# Reading a Nanobody Interface on a Thioredoxin-like Fold, One Variant at a Time

The target is a thioredoxin-like fold domain-containing protein from a Candidatus Saccharibacteria bacterium, and the binder is a nanobody. Every structure and every verdict below is a model's prediction; nothing here has been measured.

Target sequence: MKVIMLYRPDSEFARSSEQFVREFERRTGKAVEKINIDSPRGIELAQLYGVMSHPAFVATSDDGQFQKMWSGHPLPLIDELNAYADNKR

Starting nanobody: QVQLQESGGGLVQPGGSLRLSCAASGTTFPLLYMGWYRQAPGKERELVASIFTDGGAYYAESVEGRFTISRDNVKNTLYLQMNSLKPEDTAMYYCRDYFSTSWGQGTQVTVSS

The two are predicted to dock like this:
């Protein structure tokens, strides 16, 4: 499974969202892919998963099947997110 | 490793105020992202407010305009100022570091006439 974050890099929440991902990755050793929600890929993924608010964290299987989403605030707790991003160890 | 201790709860009448505190120990650096949650009897635990080290804060709609989250990064202490309290605010209130895996004991807030 993997976790992606759909966010807007020039938004007021961008810096805190990037810091959140960095701290998550540091603590768990697991990766979160950051995707600009306004990029062509971001638009496709937001439509595919029904993302209505940013930042959004989406957990998928490795082949892209939807598992879970945390949309908007609050950002997910580490144990919530880590349960879906455990495949690196 | 990081330990959080909540305090400041009590019994208060509707329209009253309380200030909750959460002291963090086990670290000398500010925690990046912290929040207050609450759980009423028979209900799921819910977010009340959250705050980043830079002061950026978010509030649940049910408390916006009445509650204020703040923090002291030197003391590593999180605060929740609760004004215009209502009976539906009655709950056990928990402080949370978003990067820890456990909950503390909480502090009880009871709003009744």
């Amino acid at each position: 499974m993997k976790v992606i974050m759909l966010y807007r890099p020039d938004s007021e929440f961008a810096r805190s969202s990037e810091q959140f991902v960095r701290e998550f990755e540091r603590r768990t050793g697991k990766a979160v892919e950051k995707i600009n929600i306004d990029s062509p890929r971001g638009i496709e993924l937001a439509q595919l998963y029904g993302v209505m608010s940013h930042p959004a964290f989406v957990a998928t299987s490795d082949d892209g099947q939807f598992q879970k989403m945390w949309s908007g605030h609050p950002l997910p707790l580490i144990d919530e997110l880590n349960a879906y991003a455990d495949n690196k160890r | 490793q990081v330990q959080l201790q909540e305090s400041g709860g009590g019994l208060v009448q509707p329209g009253g105020s309380l200030r909750l505190s959460c002291a963090a120990s086990g670290t000398t650096f500010p925690l990046l992202y912290m929040g207050w949650y609450r759980q009423a009897p028979g209900k799921e635990r819910e977010l009340v407010a959250s705050i980043f080290t830079d002061g950026g804060a978010y509030y649940a709609e049910s408390v916006e305009g009445r509650f204020t989250i703040s923090r002291d990064n030197v003391k590593n202490t999180l605060y929740l100022q609760m004004n215009s309290l209502k009976p539906e605010d009655t709950a056990m209130y928990y402080c949370r570091d978003y990067f820890s895996t456990s909950w503390g004991q909480g502090t009880q807030v009871t709003v009744s006439s």

Residues are numbered sequentially along each chain shown. The site joins a helical face of the target (Ser16, Gln19, Phe20, Glu23, Phe24, Arg27) to the loop His73 to Leu77 and the start of the next helix (Ile78, Asp79). It is largely greasy, with charged residues at its margins.

In the starting model, the binder's CDR1 lies against the helical face and the Leu75 region, CDR2 reaches Ser16, His73 and Leu75, and CDR3 covers Leu77, Ile78 and the Phe20 to Arg27 stretch. Framework Leu47 touches Pro74. Each variant is built on the best design so far and replaces it only if predicted to be better; otherwise its mutations are dropped.

## 1. Tyr33Glu with Thr101Ser

Problem: Does the variant carrying Tyr33Glu (CDR1) and Thr101Ser (CDR3) weaken or strengthen the predicted association of the binder with the target?

Solution: It weakens it, according to the model. Tyr33 rests on the target's Phe20 and Leu75, and its side chain hydrogen-bonds to Leu75's backbone. Thr101 only grazes Ile78 and Asp79. The variant's own pose is too uncertain to read. A likely reason is that Glu33 puts a charge in a greasy spot, though the mutations are not separated. The starting design stays the best so far.

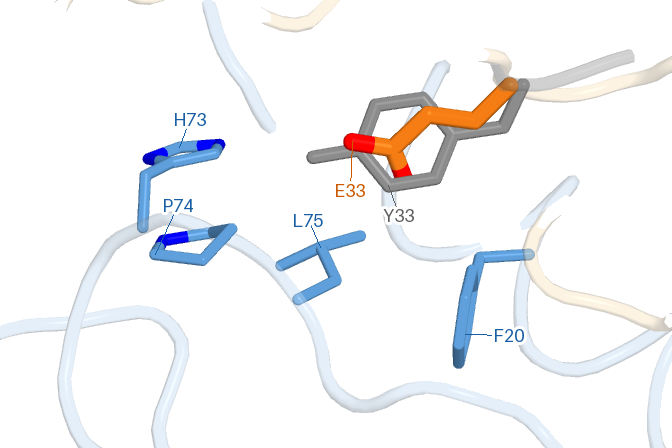
Tyr33Glu, old side chain in gray and new one in orange, laid onto the earlier design's pose beside target residues Phe20, His73, Pro74 and Leu75 in blue. Dashes in these pictures mark polar contacts in a single prediction; the description keeps to bonds found in a majority of the models.

## 2. Tyr58Glu with Arg96Ser

Problem: Does the variant with Tyr58Glu (CDR2) and Arg96Ser (CDR3) lose predicted affinity for the target?

Solution: Yes, a loss of affinity is predicted. Tyr58 stacks its bulk against the target's His73, while Arg96 lies on Leu77 and forms a salt bridge with Asp79. No dependable pose shows what replaces these contacts. Ser96 is probably too short to cover Leu77 as arginine does, but Tyr58Glu may share the blame. Neither mutation is kept.

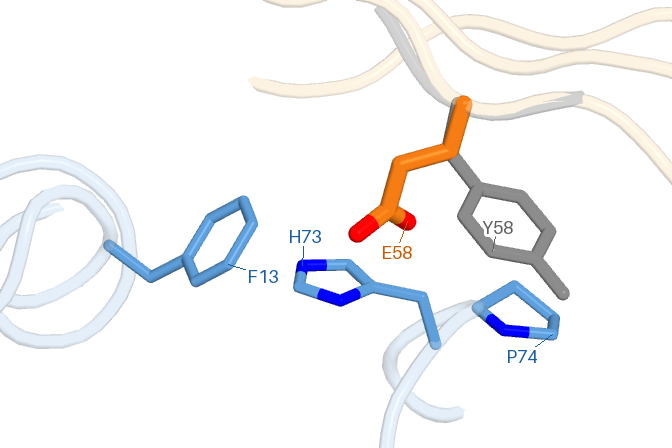
Tyr58Glu laid onto the earlier design's pose, with target residues Phe13, His73 and Pro74.

## 3. Asp97Glu

Problem: Would you be so kind as to tell me whether the Asp97Glu variant, changed in CDR3, is predicted to bind more tightly or more loosely than the best design so far?

Solution: Much more loosely, by the model's reckoning. The mutation stands alone, so the large loss belongs to it. Yet Asp97 has no lasting contact with the target, and the variant's pose is unreliable. The charge is unchanged and the side chain only slightly longer, so the contacts do not explain the result. Asp97 is retained.

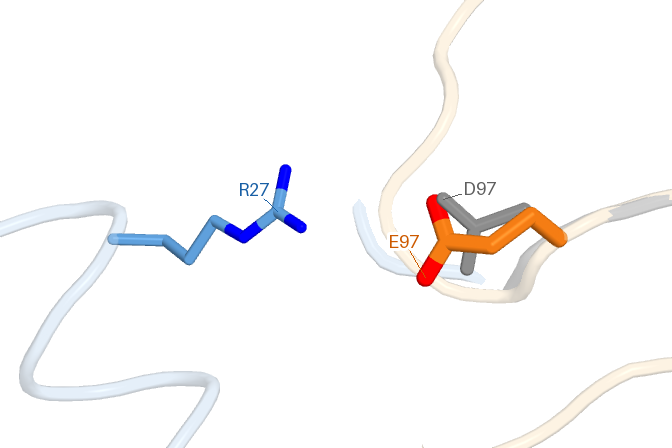
Asp97Glu laid onto the earlier design's pose, with target residue Arg27.

## 4. Asp97Gln with Tyr98Phe

Problem: Is the target predicted to be bound less tightly after Asp97Gln and Tyr98Phe, two neighbouring CDR3 mutations?

Solution: Yes, far less tightly in the prediction. Tyr98 packs against the target's Pro74 and Leu77 and pairs backbone to backbone with Ile78; Asp97 makes no steady contact. The new arrangement cannot be read with confidence. Phe98 keeps the ring but loses the polar hydroxyl, which may matter. Still, position 97 is sensitive by itself, so the cause stays open. Both mutations are dropped.

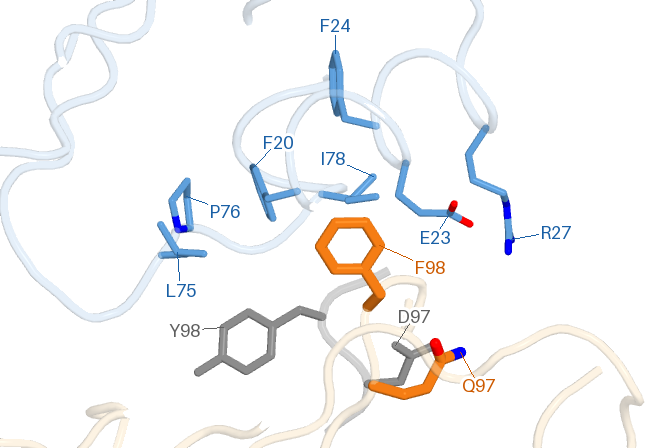
Tyr98Phe and Asp97Gln near target residues Phe20, Glu23, Phe24, Arg27, Leu75, Pro76 and Ile78.

## 5. Tyr98Met with Thr101Leu

Problem: Does the variant with Tyr98Met and Thr101Leu, both in CDR3, weaken or strengthen the predicted association with the target?

Solution: It weakens it greatly, as modelled. Tyr98 covers the target's Pro74 and Leu77, and Thr101 lightly touches Ile78 and Asp79. What the new side chains do is unclear, for lack of a trustworthy pose. Methionine is greasy but not aromatic, so it may be a poor stand-in for tyrosine; leucine at 101 could also contribute. The best design so far is unchanged.

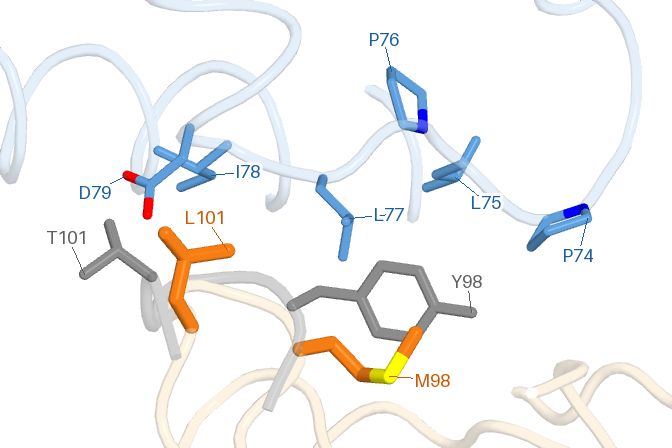
Tyr98Met and Thr101Leu near target residues Pro74, Leu75, Pro76, Leu77, Ile78 and Asp79.

## 6. Tyr98Leu with Phe99Val

Problem: Does the variant with Tyr98Leu and Phe99Val, side by side in CDR3, lose predicted affinity for the target?

Solution: Yes, the model expects affinity to be lost. Phe99 is the broadest contact in the interface: it lies against the target's Phe20, Glu23, Phe24, Arg27 and Ile78, and its backbone hydrogen-bonds to Arg27. Tyr98 covers Pro74 and Leu77. The replacement contacts cannot be settled. Two aromatic rings give way to smaller side chains, which probably cover less of the site. The pair is not carried forward.

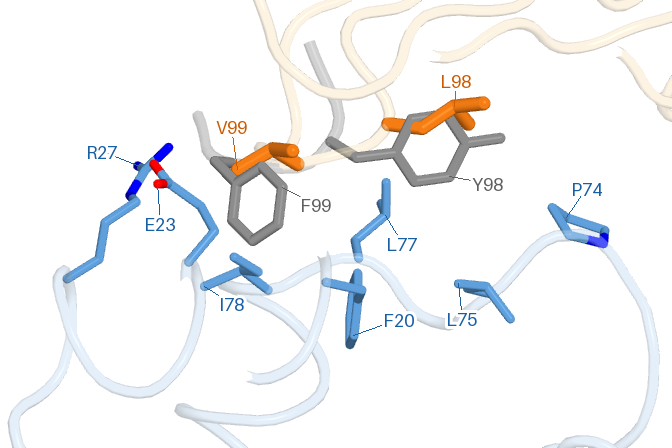
Phe99Val and Tyr98Leu near target residues Phe20, Glu23, Arg27, Pro74, Leu75, Leu77 and Ile78.

## 7. Tyr33Leu with Ser100Tyr

Problem: Would you kindly say whether the variant with Tyr33Leu (CDR1) and Ser100Tyr (CDR3) is predicted to bind more tightly or more loosely than the best design so far?

Solution: Far more loosely, the prediction says. Tyr33 sits on the target's Phe20 and Leu75 and bonds to the latter's backbone; Ser100 merely brushes Ile78. The model offers no firm pose for the pair. Leucine suits a greasy spot but cannot make tyrosine's hydrogen bond, while Tyr100 adds much bulk. This variant cannot say which change does the harm, and both are set aside.

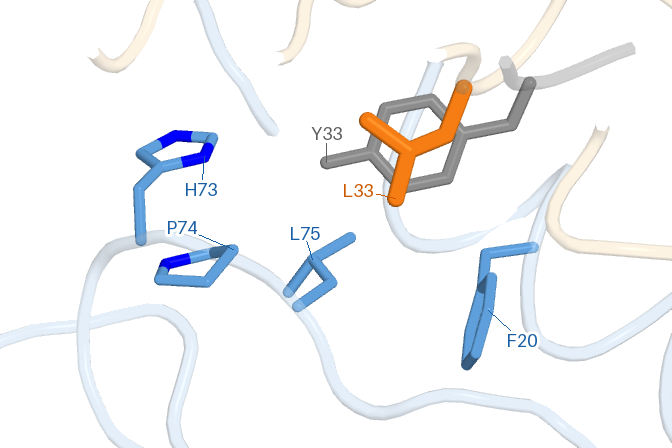
Tyr33Leu near target residues Phe20, His73, Pro74 and Leu75.

## 8. Tyr98Asn with Phe99Ala

Problem: Is the target predicted to be bound less tightly after Tyr98Asn and Phe99Ala in CDR3?

Solution: Yes, much less tightly in the model. The starting rings cover Pro74 and Leu77 from position 98, and the Phe20 to Arg27 stretch plus Ile78 from position 99. No clear pose emerges for the variant. Asparagine and alanine offer little greasy surface, a plausible reason for the large loss, with the two shares unknown. Tyr98 and Phe99 remain.

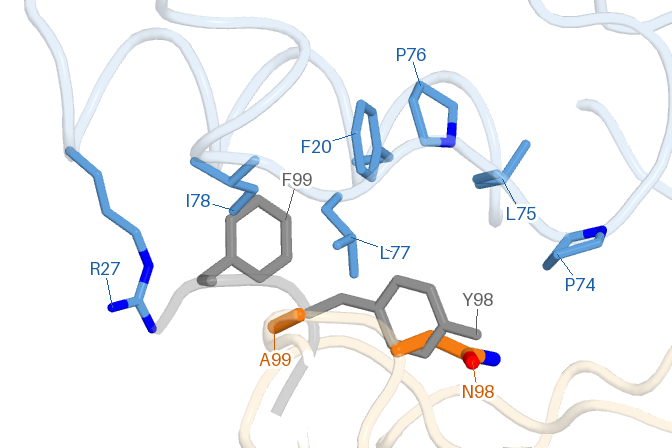
Phe99Ala and Tyr98Asn near target residues Phe20, Arg27, Pro74, Leu75, Pro76, Leu77 and Ile78.

## 9. Asp97Val with Tyr98Val

Problem: Does the variant with Asp97Val and Tyr98Val, both in CDR3, weaken or strengthen the predicted association with the target?

Solution: It weakens it severely, by prediction. Asp97 has no steady partner on the target, whereas Tyr98 covers Pro74 and Leu77. The variant's contacts remain undetermined. Valine is small and not aromatic, so it probably fills Tyr98's place poorly, but the loss of Asp97 may count too. The best design so far keeps both original residues.

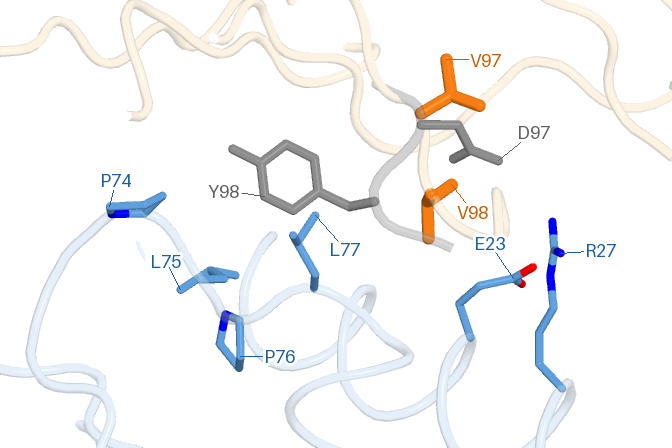
Tyr98Val and Asp97Val laid onto the earlier design's pose, with target residues Glu23, Arg27, Pro74, Leu75, Pro76 and Leu77.

## 10. Tyr58Asp

Problem: Does the Tyr58Asp variant, changed in CDR2, lose predicted affinity for the target?

Solution: Yes, affinity is predicted to fall. Here the mutation is alone, so the loss is its own. Tyr58 packs against the target's His73, and the variant gives no reliable view of Asp58. The short, charged side chain probably cannot replace the tyrosine ring's broad contact. Tyr58 stays.

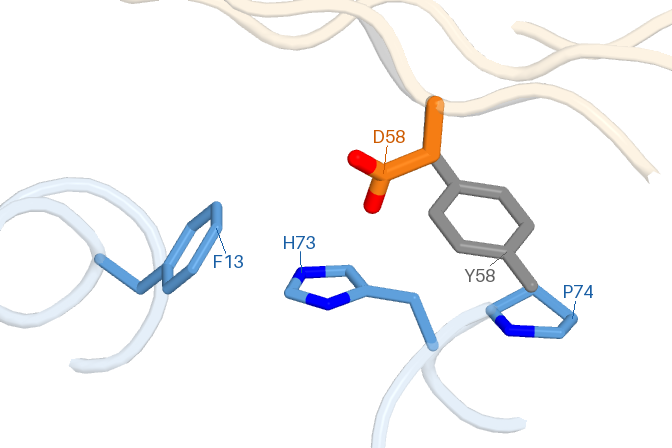
Tyr58Asp laid onto the earlier design's pose, with target residues Phe13, His73 and Pro74.

## 11. Tyr98Lys with Ser100Thr

Problem: May I ask whether the variant with Tyr98Lys and Ser100Thr, both in CDR3, is predicted to bind more tightly or more loosely than the best design so far?

Solution: Far more loosely, according to the computation. Tyr98 lies on the target's Pro74 and Leu77; Ser100 has only a faint contact with Ile78. The new pose is not secure enough to interpret. Lys98 likely brings a charge where the site favors a greasy ring, though Ser100Thr is not ruled out as a contributor. Neither mutation advances.

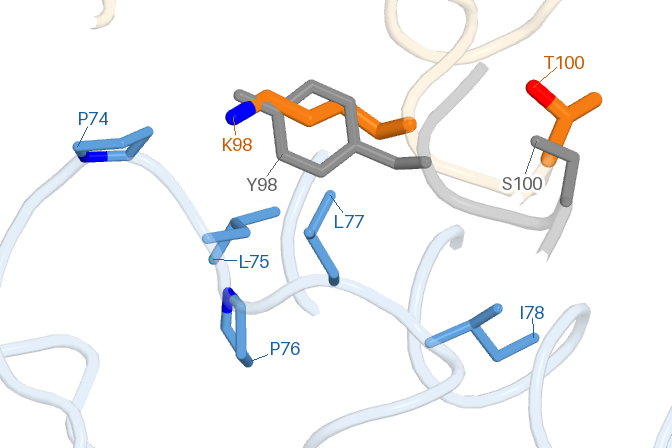
Tyr98Lys and Ser100Thr near target residues Pro74, Leu75, Pro76, Leu77 and Ile78.

## 12. Phe52Ser with Phe99Lys

Problem: Is the target predicted to be bound less tightly after Phe52Ser (CDR2) and Phe99Lys (CDR3)?

Solution: Yes, far less tightly, the model predicts. Phe52 packs on the target's Ser16 and Leu75, and Phe99 on Phe20, Glu23, Phe24, Arg27 and Ile78. Nothing firm can be said about the replacements' contacts. Both mutations remove a large greasy ring, which probably hurts, but their effects cannot be divided. Both phenylalanines are kept.

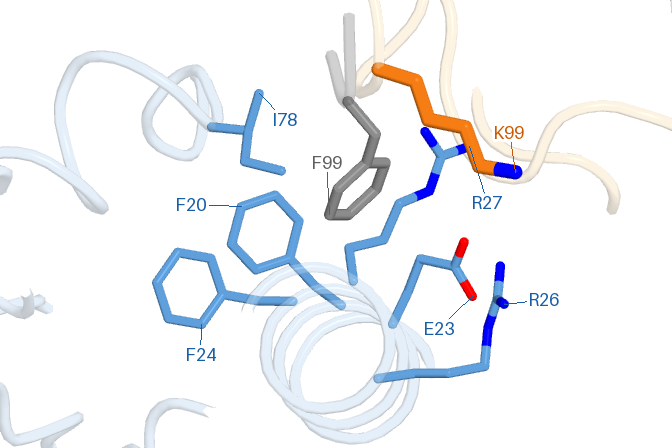
Phe99Lys laid onto the earlier design's pose, with target residues Phe20, Glu23, Phe24, Arg26, Arg27 and Ile78.

## 13. Ser100Tyr

Problem: Does the Ser100Tyr variant, changed in CDR3, weaken or strengthen the predicted association with the target?

Solution: It weakens it greatly in the model. Ser100 just grazes the target's Ile78, and the variant's pose is unclear. Tyrosine is far larger than serine and may simply not fit. Since this single mutation is enough for a large predicted loss, the earlier pairing with Tyr33Leu says little against leucine at 33. Ser100 stays.

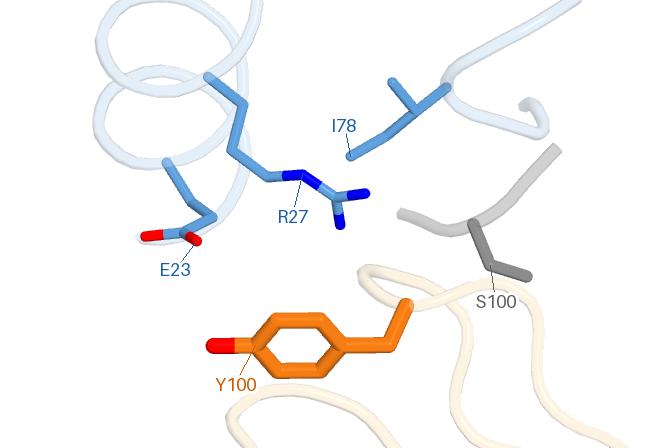
Ser100Tyr near target residues Glu23, Arg27 and Ile78.

## 14. Phe29Glu

Problem: Does the Phe29Glu variant, changed in CDR1, lose predicted affinity for the target?

Solution: No, it gains affinity by prediction. Phe29 has no steady contact with the target, so little is given up there. Glu29 comes just within reach of Arg26, and the opposite charges may attract, though so slight a contact explains the gain only tentatively. This variant becomes the best design so far, and Glu29 is carried forward.

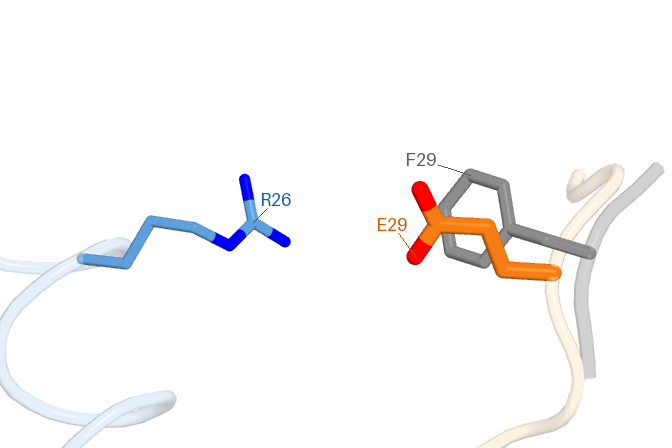
Phe29Glu near target residue Arg26.

## 15. Gly56Leu with Arg96Lys

Problem: Would you be so good as to tell me whether the variant with Gly56Leu (CDR2) and Arg96Lys (CDR3) is predicted to bind more tightly or more loosely than the best design so far?

Solution: More tightly, in the model's judgment. Gly56 touches nothing steadily, while Leu56 packs on the target's Glu12 and Phe13. Lys96 keeps the contact with Leu77 but no longer shows the salt bridge with Asp79. The new greasy contact at 56 is a plausible source of the gain, though the two mutations are not tested apart. Both are carried forward.

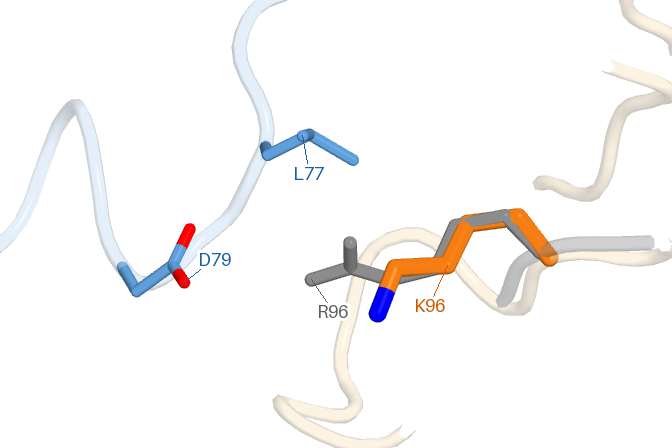
Arg96Lys near target residues Leu77 and Asp79.

## 16. Thr53Ile with Tyr98Trp

Problem: Is the target predicted to be bound less tightly after Thr53Ile (CDR2) and Tyr98Trp (CDR3)?

Solution: No, more tightly, by prediction. Position 53 has no steady contact before or after. Tyr98 now packs on the target's Pro74, Leu75 and Leu77; Trp98 packs on Phe20, Pro74 and Leu77, and its side chain hydrogen-bonds to Leu75's backbone. The backbone pairing with Ile78 survives. Tryptophan's larger ring probably helps, but a contribution from Ile53 cannot be excluded. Both join the best design so far.

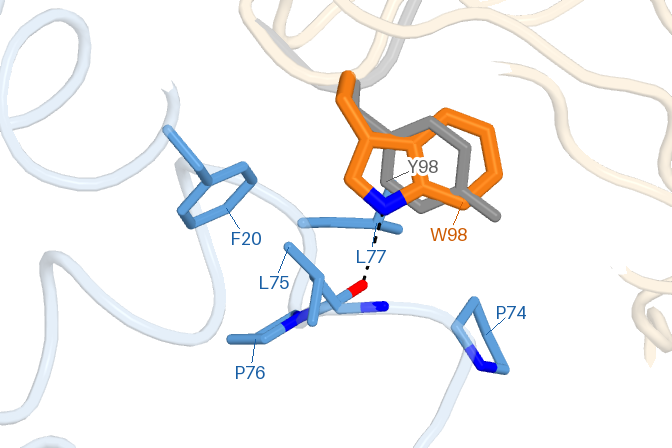
Tyr98Trp near target residues Phe20, Pro74, Leu75, Pro76 and Leu77.

## 17. Ser50Tyr with Phe99His

Problem: Does the variant with Ser50Tyr (CDR2) and Phe99His (CDR3) weaken or strengthen the predicted association with the target?

Solution: It weakens it, the model suggests. Ser50 barely meets the target's Pro74, whereas Tyr50 packs on His73 and Pro74 and hydrogen-bonds to His73 and to Leu75's backbone. His99, however, packs only on Ile78, losing Phe20, Glu23, Phe24 and Arg27, and its backbone now pairs with Asp79. The whole pose shifts. The smaller, more polar histidine may cost more than Tyr50 brings, but the pair leaves this unproven. Ser50 and Phe99 are kept.

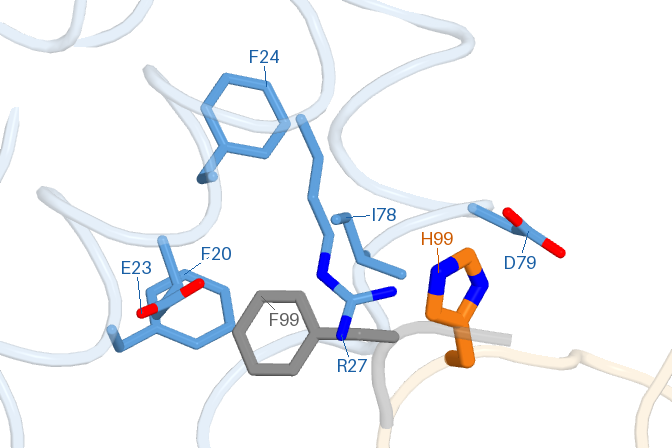
Phe99His near target residues Phe20, Glu23, Phe24, Arg27, Ile78 and Asp79.

## 18. Leu32Ile with Tyr33Leu

Problem: Does the variant with Leu32Ile and Tyr33Leu, neighbours in CDR1, lose predicted affinity for the target?

Solution: No, affinity is predicted to rise. Ile32 keeps Leu32's contacts with the target's Gln19 and Glu23. Leu33 still packs on Phe20 and Leu75, without tyrosine's hydrogen bond. Elsewhere, Phe52 gains Phe13, Leu56 gains Glu12 and Asp54 hydrogen-bonds to Ser16, while Trp98 gives up Pro74. A greasy leucine plainly suits its greasy neighbours, but the gain may owe as much to these wider changes. Both mutations are carried forward.

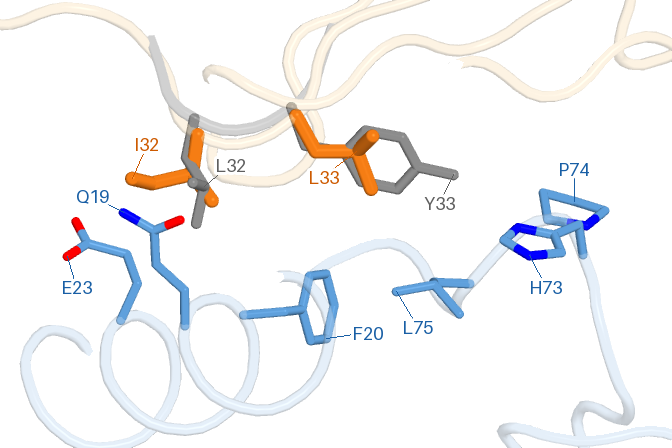
Tyr33Leu and Leu32Ile near target residues Gln19, Phe20, Glu23, His73, Pro74 and Leu75.

## The final design

This last variant is the overall best, predicted to be far better than the starting design. It carries Phe29Glu, Leu32Ile, Tyr33Leu, Thr53Ile, Gly56Leu, Arg96Lys and Tyr98Trp.

Final nanobody: QVQLQESGGGLVQPGGSLRLSCAASGTTEPLILMGWYRQAPGKERELVASIFIDGLAYYAESVEGRFTISRDNVKNTLYLQMNSLKPEDTAMYYCKDWFSTSWGQGTQVTVSS

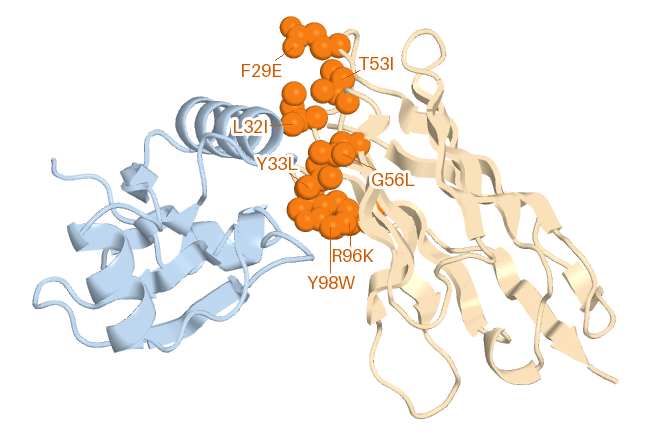
The whole final complex, target in pale blue and binder in pale orange, with the side chains that differ from the start as orange spheres.

## What this target wants from a binder

The predictions favor a greasy, partly aromatic core. Position 98 carries much of it: tryptophan, beside the target's Phe20, Leu75 and Leu77, belongs to an improved variant, while every other replacement for tyrosine there comes with a loss, always alongside a second mutation. Position 99 favors phenylalanine against Phe20, Phe24 and Ile78; valine, alanine, lysine and histidine all appear in weaker variants, though never alone.

In CDR1, position 33 favors an uncharged, greasy side chain over glutamate, and position 32 accepts leucine or isoleucine. In CDR2, Tyr58 is best left beside His73, since aspartate alone does harm. Phe52 looks worth keeping, and leucine at 56 adds a likely useful contact with Phe13.

At the margins, position 96 seems to want a long, basic side chain over Leu77, and the salt bridge with Asp79 appears dispensable. Glutamate at 29, near Arg26, helps by itself.

Two positions call for restraint despite their scant contacts. Asp97 tolerates not even glutamate, for reasons the contacts do not show, and Ser100 should not become tyrosine. The predictions therefore advise against charge in the greasy core, small side chains in place of its rings, and added bulk at position 100.